The surface covered by this binder is mostly helical, with hydrophobic side chains lying among charged and polar ones and a loop along one edge. It belongs to the flagellar protein FliT from Oceanobacillus, and the binder is a nanobody (VHH).

Target sequence: MNRIIPIYQLTESMQQLLSQDIDSHNREEVINTFQKMMEERGELLDAIAPPYTKDEDKLGKAIVHMNQDIEQKIKFIFFALKNEMKQVQQQKKSTSSYSNPYKNMQSMDGMFLDQKK

Starting nanobody: QVQLVESGGGLVQPGGSLRLSCAASGFFFLLAGFNWVRQPPGKGLEWVSGIGGSDTSQTYADSVEGRFTIIRDNDKKMVYLQMTSLKTEDTAVYYCAKDRSLLRLKNPDLSRLMSEGQGTQVTVSS

The two are predicted to dock like this:
């Protein structure tokens, strides 16, 4: 029984979530769902322990590759969000008050938008 | 059981260099992220650097960027922190922490990091 299969399947679902058409209408829901999936994946990983089989290692390497794709997609989403928030903040200063609907995502923003090596 | 064992600390002069090591066992190293956090004397924990589940993704606190490099070695199950141009404010106990998130994070919630080691002391003094 490969214990990495549920983690792989969740990672596929994360890729599928981020591959849909994302705009200002669904972006908050997509981000919130992605956060829940990341937490669920972390819990699944915490439940497994060494030793790992060759098949488990192979599937883990596939997940690392999928994570690179996910990282690129989420960076684009946060870049678009950052620009939208900047534009809304400028409008708020000139017209009326506004609540920031994306406050919970700001702790992740620096890592995905900051490509420092 | 999760084990993270830090080593490589010591006494250095300002401008000096050190490389810290973190030996990891008891979990799926390839799919874990890692962070270095430090505790300066009489202060709380401060995030220093992180590396995601992929071996090429690194983040740094503004205070150490350009001076410190985080490195992961998946074959040896080791994480390193290469420190250069050390300053007196870098004096701290340094901890290696496993990140439950599989993706790279900057400024992670320190309460969610899993640090089980005793840390390694870095003292920068003339």
């Amino acid at each position: 029984m490969n214990r990495i299969i549920p983690i792989y399947q969740l990672t596929e679902s994360m890729q599928q979530l981020l591959s849909q058409d994302i705009d200002s209408h669904n972006r908050e829901e997509v981000i919130n769902t992605f956060q829940k999936m990341m937490e669920e994946r972390g819990e699944l990983l915490d439940a497994i322990a060494p030793p790992y089989t060759k098949d488990e290692d192979k599937l883990g390497k596939a997940i690392v590759h999928m994570n690179q794709d996910i990282e690129q997609k989420i960076k684009f989403i946060f870049f678009a969000l950052k620009n939208e928030m900047k534009q809304v903040q400028q409008q708020k200063k000139s017209t009326s008050s506004y609540s920031n609907p994306y406050k919970n995502m700001q702790s992740m923003d620096g890592m995905f938008l900051d490509q420092k090596k | 059981q999760v084990q993270l064992v830090e080593s490589g600390g010591g006494l250095v002069q300002p401008g000096g260099s050190l490389r810290l090591s973190c030996a990891a066992s008891g979990f799926f190293f390839l799919l874990a992220g890692f962070n270095w956090v430090r505790q300066p004397p009489g202060k709380g924990l401060e995030w220093v650097s992180g590396i995601g589940g992929s071996d090429t993704s690194q983040t740094y606190a503004d205070s150490v960027e350009g001076r410190f490099t985080i490195i992961r070695d998946n074959d040896k199950k080791m994480v390193y922190l290469q420190m250069t141009s050390l300053k007196t404010e870098d004096t701290a106990v340094y901890y290696c922490a496993k990140d439950r998130s599989l993706l790279r994070l900057k400024n992670p919630d320190l309460s969610r990091l899993m640090s089980e080691g005793q840390g390694t002391q870095v003292t920068v003094s003339s």

Residues are numbered sequentially along each chain, without an antibody numbering scheme. All structures and outcomes here come from computation, and no affinity has been measured.

In the starting model, the binder's first loop, CDR1, sets F28, L30 and L31 against a patch that includes target L45, Y52, G60 and V64. In its third loop, CDR3, K98 and R100 form salt bridges with target D46, while L102 and L103 rest on the helices. Each variant is compared with its parent, the best design up to that point.

## Position 104

What happens with R to K at position 104 of the binder? By the model, binding is about as likely as before, and the parent stays.

R104 lies against target M111, close to the positive charge of target K75. Lysine gives up both contacts and only grazes target E71. The loss of some packing may balance the relief from repulsion.

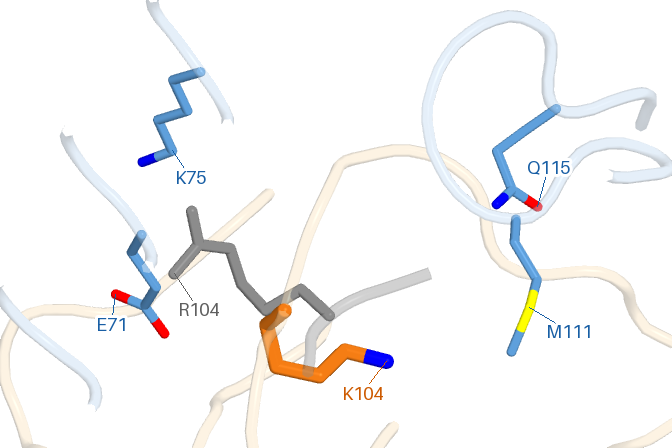
R to K at position 104 is shown near target E71, K75 and M111, with the old side chain gray, the new one orange and target residues blue. Dashes in these pictures mark polar contacts in a single prediction; the text goes by what most predictions agree on, which may be fewer bonds.

## Position 102

How does L to V at position 102 fare? It is expected neither to help nor to hurt, so leucine is retained.

L102 rests against target R41, whereas the shorter valine meets target N67. At this stage, one aliphatic contact seems able to stand in for another.

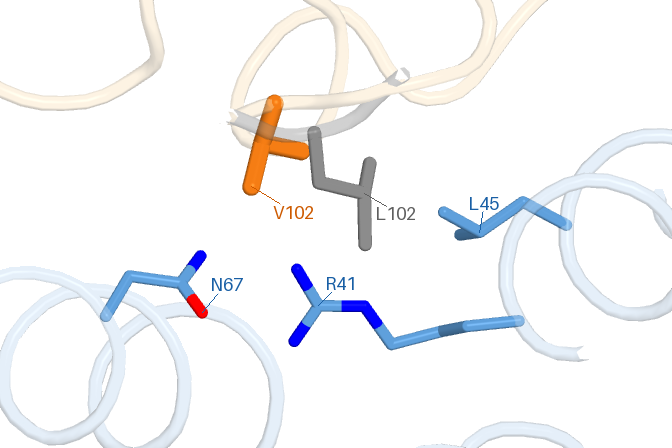
L to V at position 102 is shown with target R41, L45 and N67.

## Positions 26 and 27

What follows from G to E at position 26 together with F to H at position 27? The pair is expected to hurt and is set aside.

G26 brushes target P50, while glutamate finds no lasting partner. F27 skims target P50 and Y52, while histidine packs against target Y52 and D57 and hydrogen-bonds to the latter. The binder also adopts a different pose, so these local gains may come at a cost to the overall fit. Neither replacement can be blamed alone.

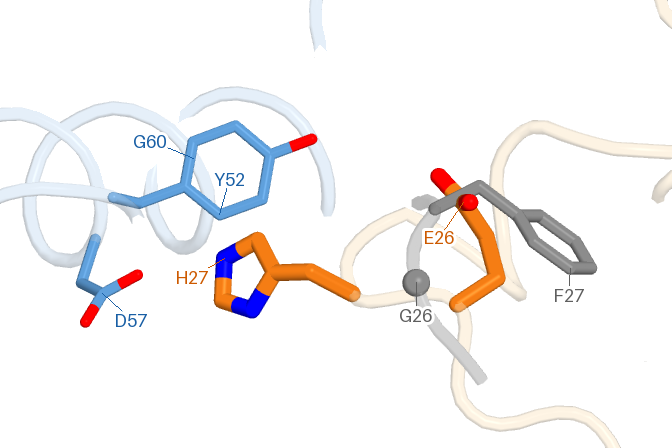
G to E at position 26 and F to H at position 27 are shown with target Y52, D57 and G60, the old binder laid onto the new pose.

## Position 53

What does G to T at position 53, in CDR2, do? This variant is more likely to bind, by the model, and becomes the parent.

Glycine has no side chain and makes only faint contact with target V64. Threonine hydrogen-bonds to target N67, and the pose shifts. A compact polar side chain plausibly suits the neighbouring amide, though the shift may also contribute.

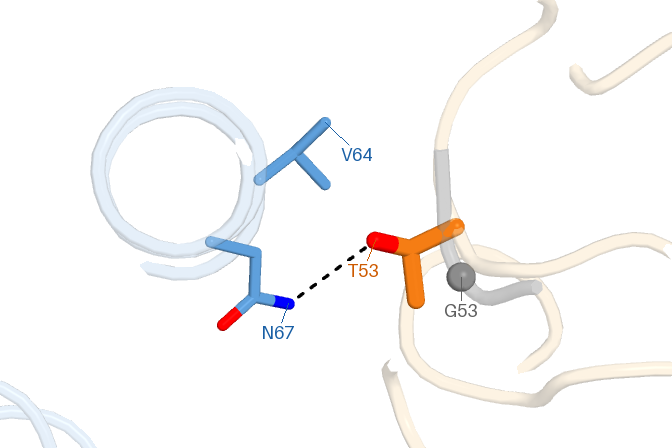
G to T at position 53 is shown with target V64 and N67.

## Positions 54 and 99

How does the new parent respond to S to E at position 54 with D to W at position 99? Binding becomes less likely in the model, and neither replacement is kept.

S54 just reaches target Q68, and glutamate both packs against it and forms a hydrogen bond. D99 has no steady target partner, and tryptophan merely grazes target D109. The pose shifts, but the contacts themselves do not explain the decline.

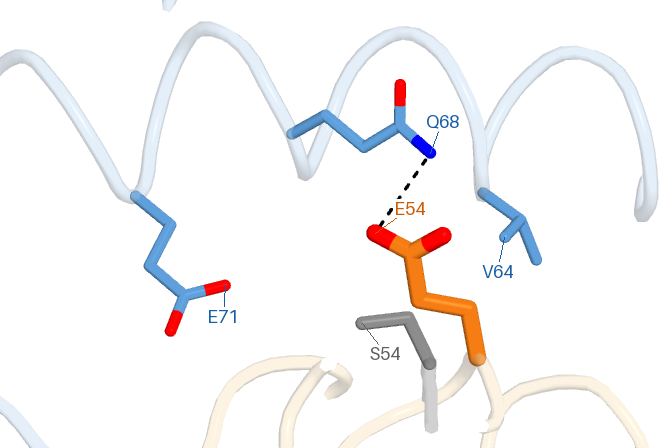
S to E at position 54 is shown with target V64, Q68 and E71.

## Position 32

What comes of A to F at position 32? The replacement is expected to help, and F32 joins T53 in the parent.

Alanine makes no consistent contact, whereas the phenylalanine ring reaches target L45, which binder L31 also covers. The pose shifts and binder L103 loses its packing against target M38. Fuller burial of the hydrophobic L45 probably outweighs that loss.

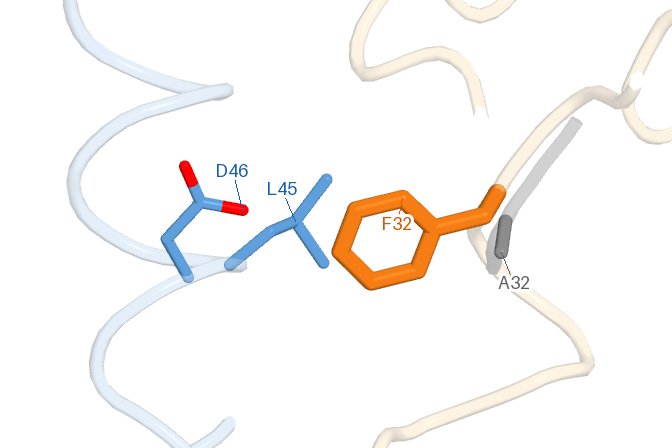
A to F at position 32 is shown with target L45 and D46.

## Positions 27 and 101

What about F to Y at position 27 combined with S to L at position 101? The model makes this variant far less likely to bind, so the parent stands.

In this parent, F27 has a backbone hydrogen bond to target Y52. With tyrosine that bond is gone, leaving light contact with target P50 and Y52. Binder position 101 only brushes target M38 with either side chain. A loosened hold on the target loop may explain the result, but the leucine could share responsibility.

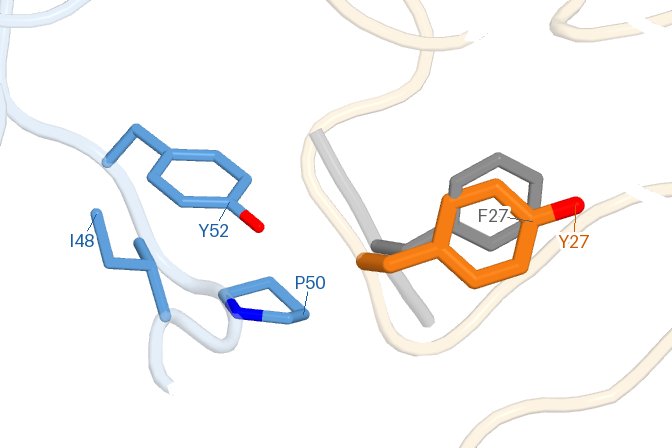
F to Y at position 27 is shown with target I48, P50 and Y52.

## Positions 31 and 103

Where do L to V at position 31 and L to H at position 103 lead? Together they are expected to hurt greatly, and both leucines stay.

L31 lies against target L45, G60 and I63, and the shorter valine no longer packs against G60. L103, now resting on target I74 and M111, gives way to a histidine that scarcely reaches target M38. Both sites lose packing, a likely cause, although their shares cannot be separated.

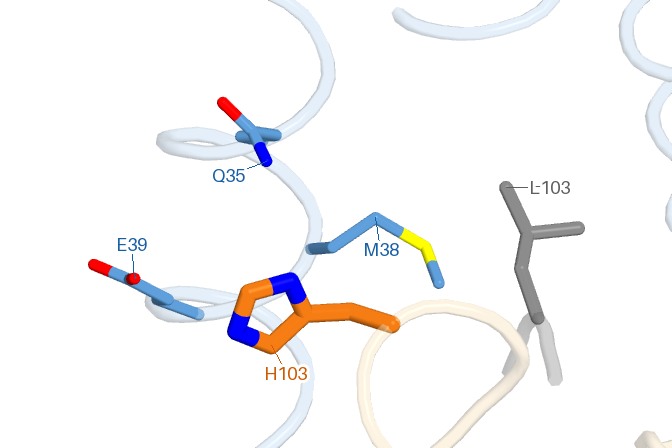
L to H at position 103 is shown with target Q35, M38 and E39, the old binder laid onto the new pose.

## Position 112

What is the effect of R to G at position 112? Predicted binding is essentially unchanged, and so the parent remains.

Neither residue keeps in contact with the target, which may be why removing a large, charged side chain matters so little.

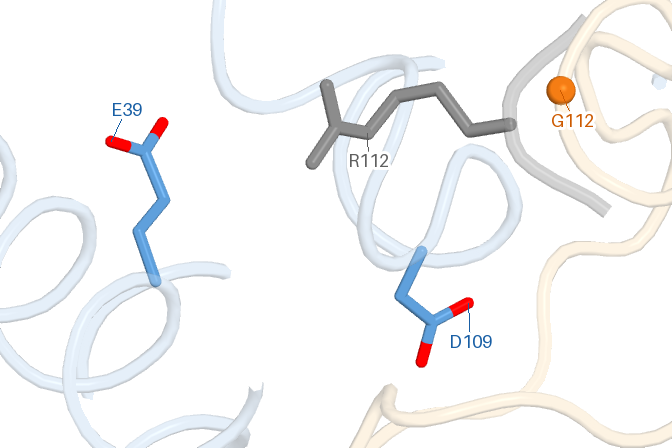
R to G at position 112 is shown with target E39 and D109.

## Positions 52 and 56

How do G to S at position 52 and T to G at position 56 fare together? By the model, the variant is more likely to bind, and both replacements pass into the parent.

S52 gains a light touch on target E71 that glycine lacks, while G56 gives up threonine's light touch on the same residue. The larger changes lie elsewhere. Binder L103 regains target M38, and binder D55 settles against target Q68, though near the like charge of target E71. Binder L30 loses its packing with target G60. The benefit may therefore come from reshaping CDR2, and it can be credited only to the pair.

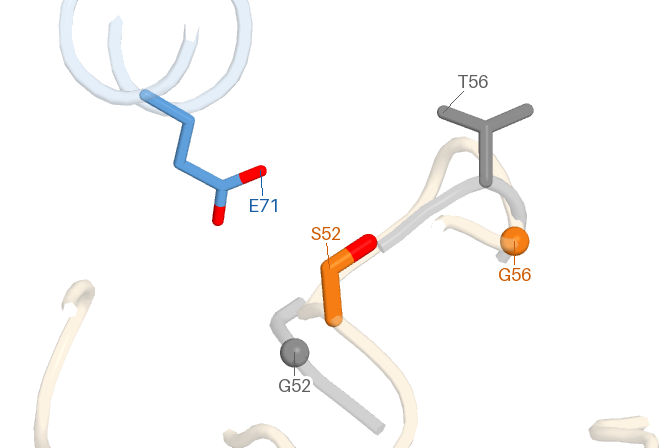
G to S at position 52 and T to G at position 56 are shown with target E71.

## Position 53 again

What happens with T to N at position 53? It is expected to hurt, so threonine is kept.

By now T53 only grazes target N67 and E71. Asparagine makes similarly faint contact with target R41, V64 and N67. Elsewhere, binder L103 gains packing against target E71, but binder R100 loses a salt bridge to target E43. Polarity alone appears insufficient here, and threonine's compact, branched shape may seat the loop better than either glycine or asparagine.

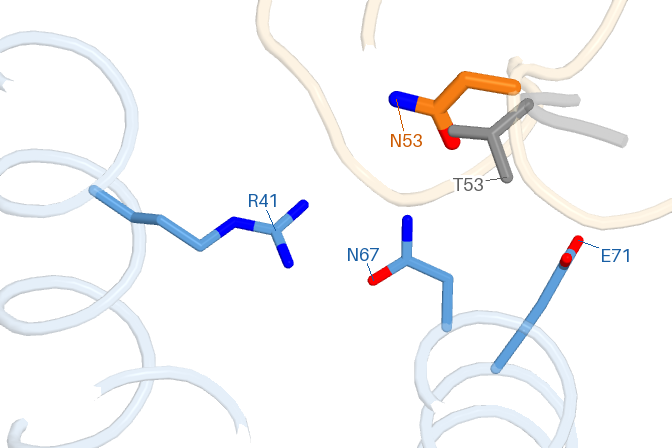
T to N at position 53 is shown with target R41, N67 and E71.

## Position 114

What does M to N at position 114 bring? The variant is about as likely to bind as its parent, by the model, and is not carried forward.

Neither side chain holds a target contact. Binder L103 and L105 pick up target M108, while binder D55 loses both its packing against target Q68 and its closeness to target E71. These indirect changes seem to have little net effect.

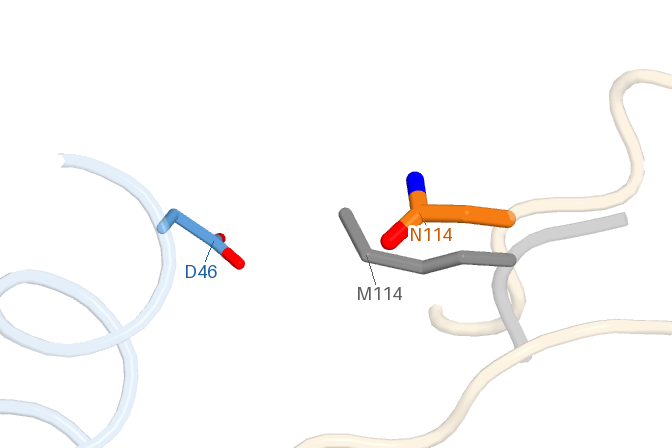
M to N at position 114 is shown with target D46.

## Positions 57 and 102

What results from S to T at position 57 with L to H at position 102? The combination is expected to hurt, and the parent is unchanged.

Position 57 stays peripheral, with serine brushing target K75 and threonine brushing E71 as well. L102, however, now nestles among target R41, N67, I70 and E71, and histidine keeps only a trace of contact with E71. Binder R100 also loses target E43, and binder L103 loses target F78. These losses probably outweigh the easing of repulsion between binder D55 and target E71.

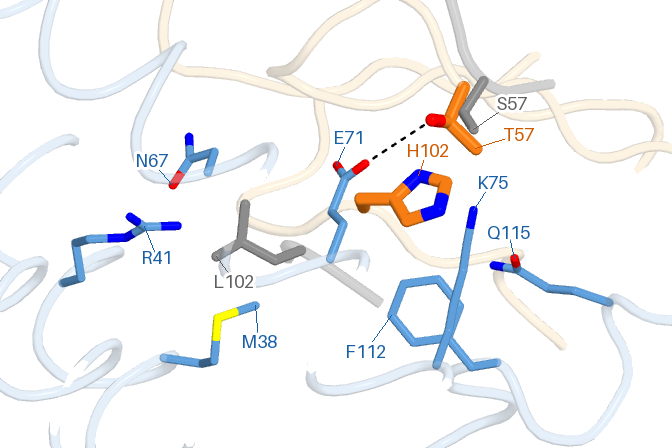
S to T at position 57 and L to H at position 102 are shown with target R41, N67, E71 and K75.

## Positions 31 and 98

How does L to I at position 31 fare alongside K to R at position 98? Binding is far less likely, by the model, and both replacements are dropped.

Isoleucine keeps target L45 and G60 but exchanges I63 for V64. Arginine preserves lysine's salt bridge with target D46. Elsewhere, binder R100 loses its bridge to target E43, binder D55 leaves target Q68 and E71, and binder L103 gains target E71. Since hydrophobicity and charge are conserved, side-chain shape seems to matter at one or both positions.

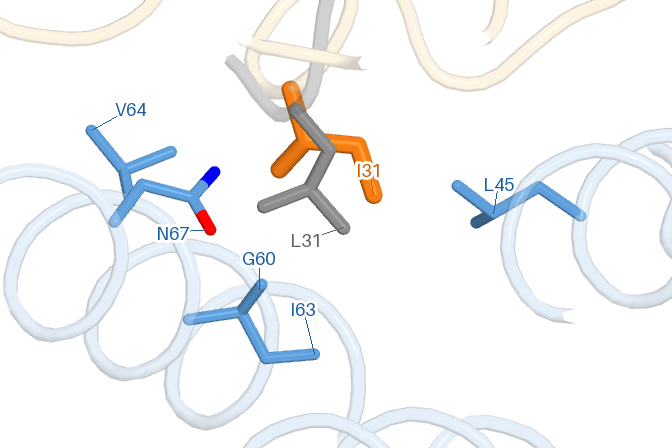
L to I at position 31 is shown with target L45, G60, I63 and V64.

## Position 102 again

What does L to H at position 102 do by itself? It is expected to hurt badly, and leucine remains.

Histidine packs against target M38 and R41 and hydrogen-bonds to R41, but abandons leucine's packing with target N67, I70 and E71. Binder R100 again loses target E43, and binder D55 leaves target Q68 and E71. A new hydrogen bond from binder S52 to target E71 and packing of binder L103 against target F112 apparently fail to compensate.

Given that valine is tolerated in an earlier parent, the site seems to prefer an aliphatic side chain to a polar ring. The milder decline when T57 is also present suggests that it partly cushions the histidine, though its faint contacts do not show how.

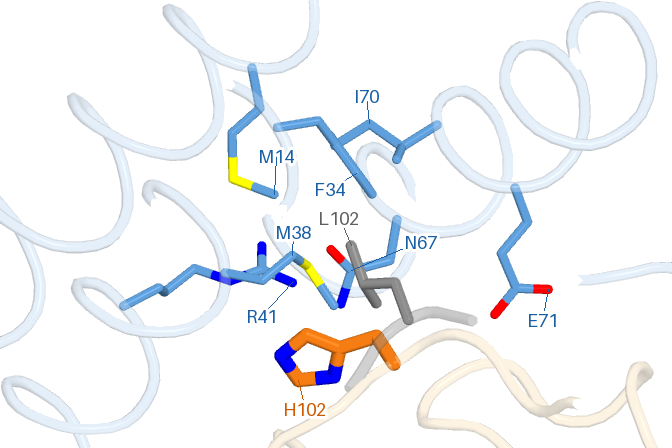
L to H at position 102 is shown with target M38, R41, N67, I70 and E71.

## What the predictions favor

The best design carries A to F at position 32, G to S at position 52, G to T at position 53 and T to G at position 56. By the model, it is far more likely to bind than the starting nanobody, and its interface is predicted with confidence.

Final sequence: QVQLVESGGGLVQPGGSLRLSCAASGFFFLLFGFNWVRQPPGKGLEWVSGISTSDGSQTYADSVEGRFTIIRDNDKKMVYLQMTSLKTEDTAVYYCAKDRSLLRLKNPDLSRLMSEGQGTQVTVSS

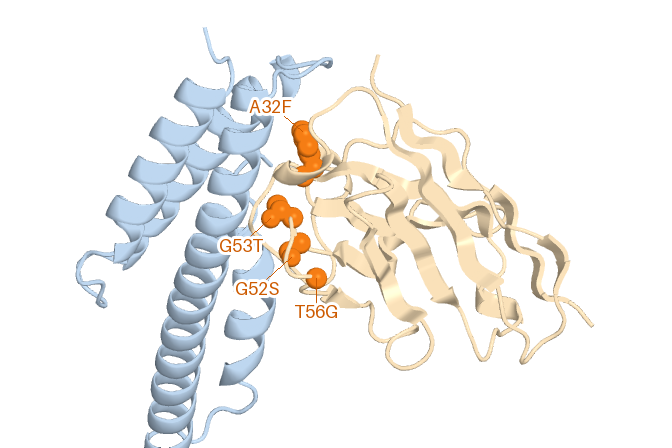
The whole final complex is shown with the target pale blue, the binder pale orange and the side chains that differ from the start as orange spheres.

The predictions favor a hydrophobic CDR1. Binder F28 covers target I4, Y52, E56 and G60, binder L30 leans on target K61, and binder L31 and the aromatic F32 share target L45. Backbone hydrogen bonds from binder F27 and F28 hold target Y52.

In CDR3, they favor positive charges beside aliphatic side chains. Binder K98 and R100 pair with target D46, and R100 also reaches target E43, a bridge missing from several poorer variants. Binder L102 fits among target R41, N67, I70 and E71, while binder L103 covers target F34, M38 and F78. CDR2 does best with small residues: threonine at 53, and serine at 52 together with glycine at 56.

The predictions argue against histidine at binder position 102 and asparagine at 53. Replacing binder F27, L31 or L103 also looks risky, although that evidence comes only from paired replacements. An extra hydrogen bond is no guarantee of better predicted binding, especially when it costs existing packing or a salt bridge.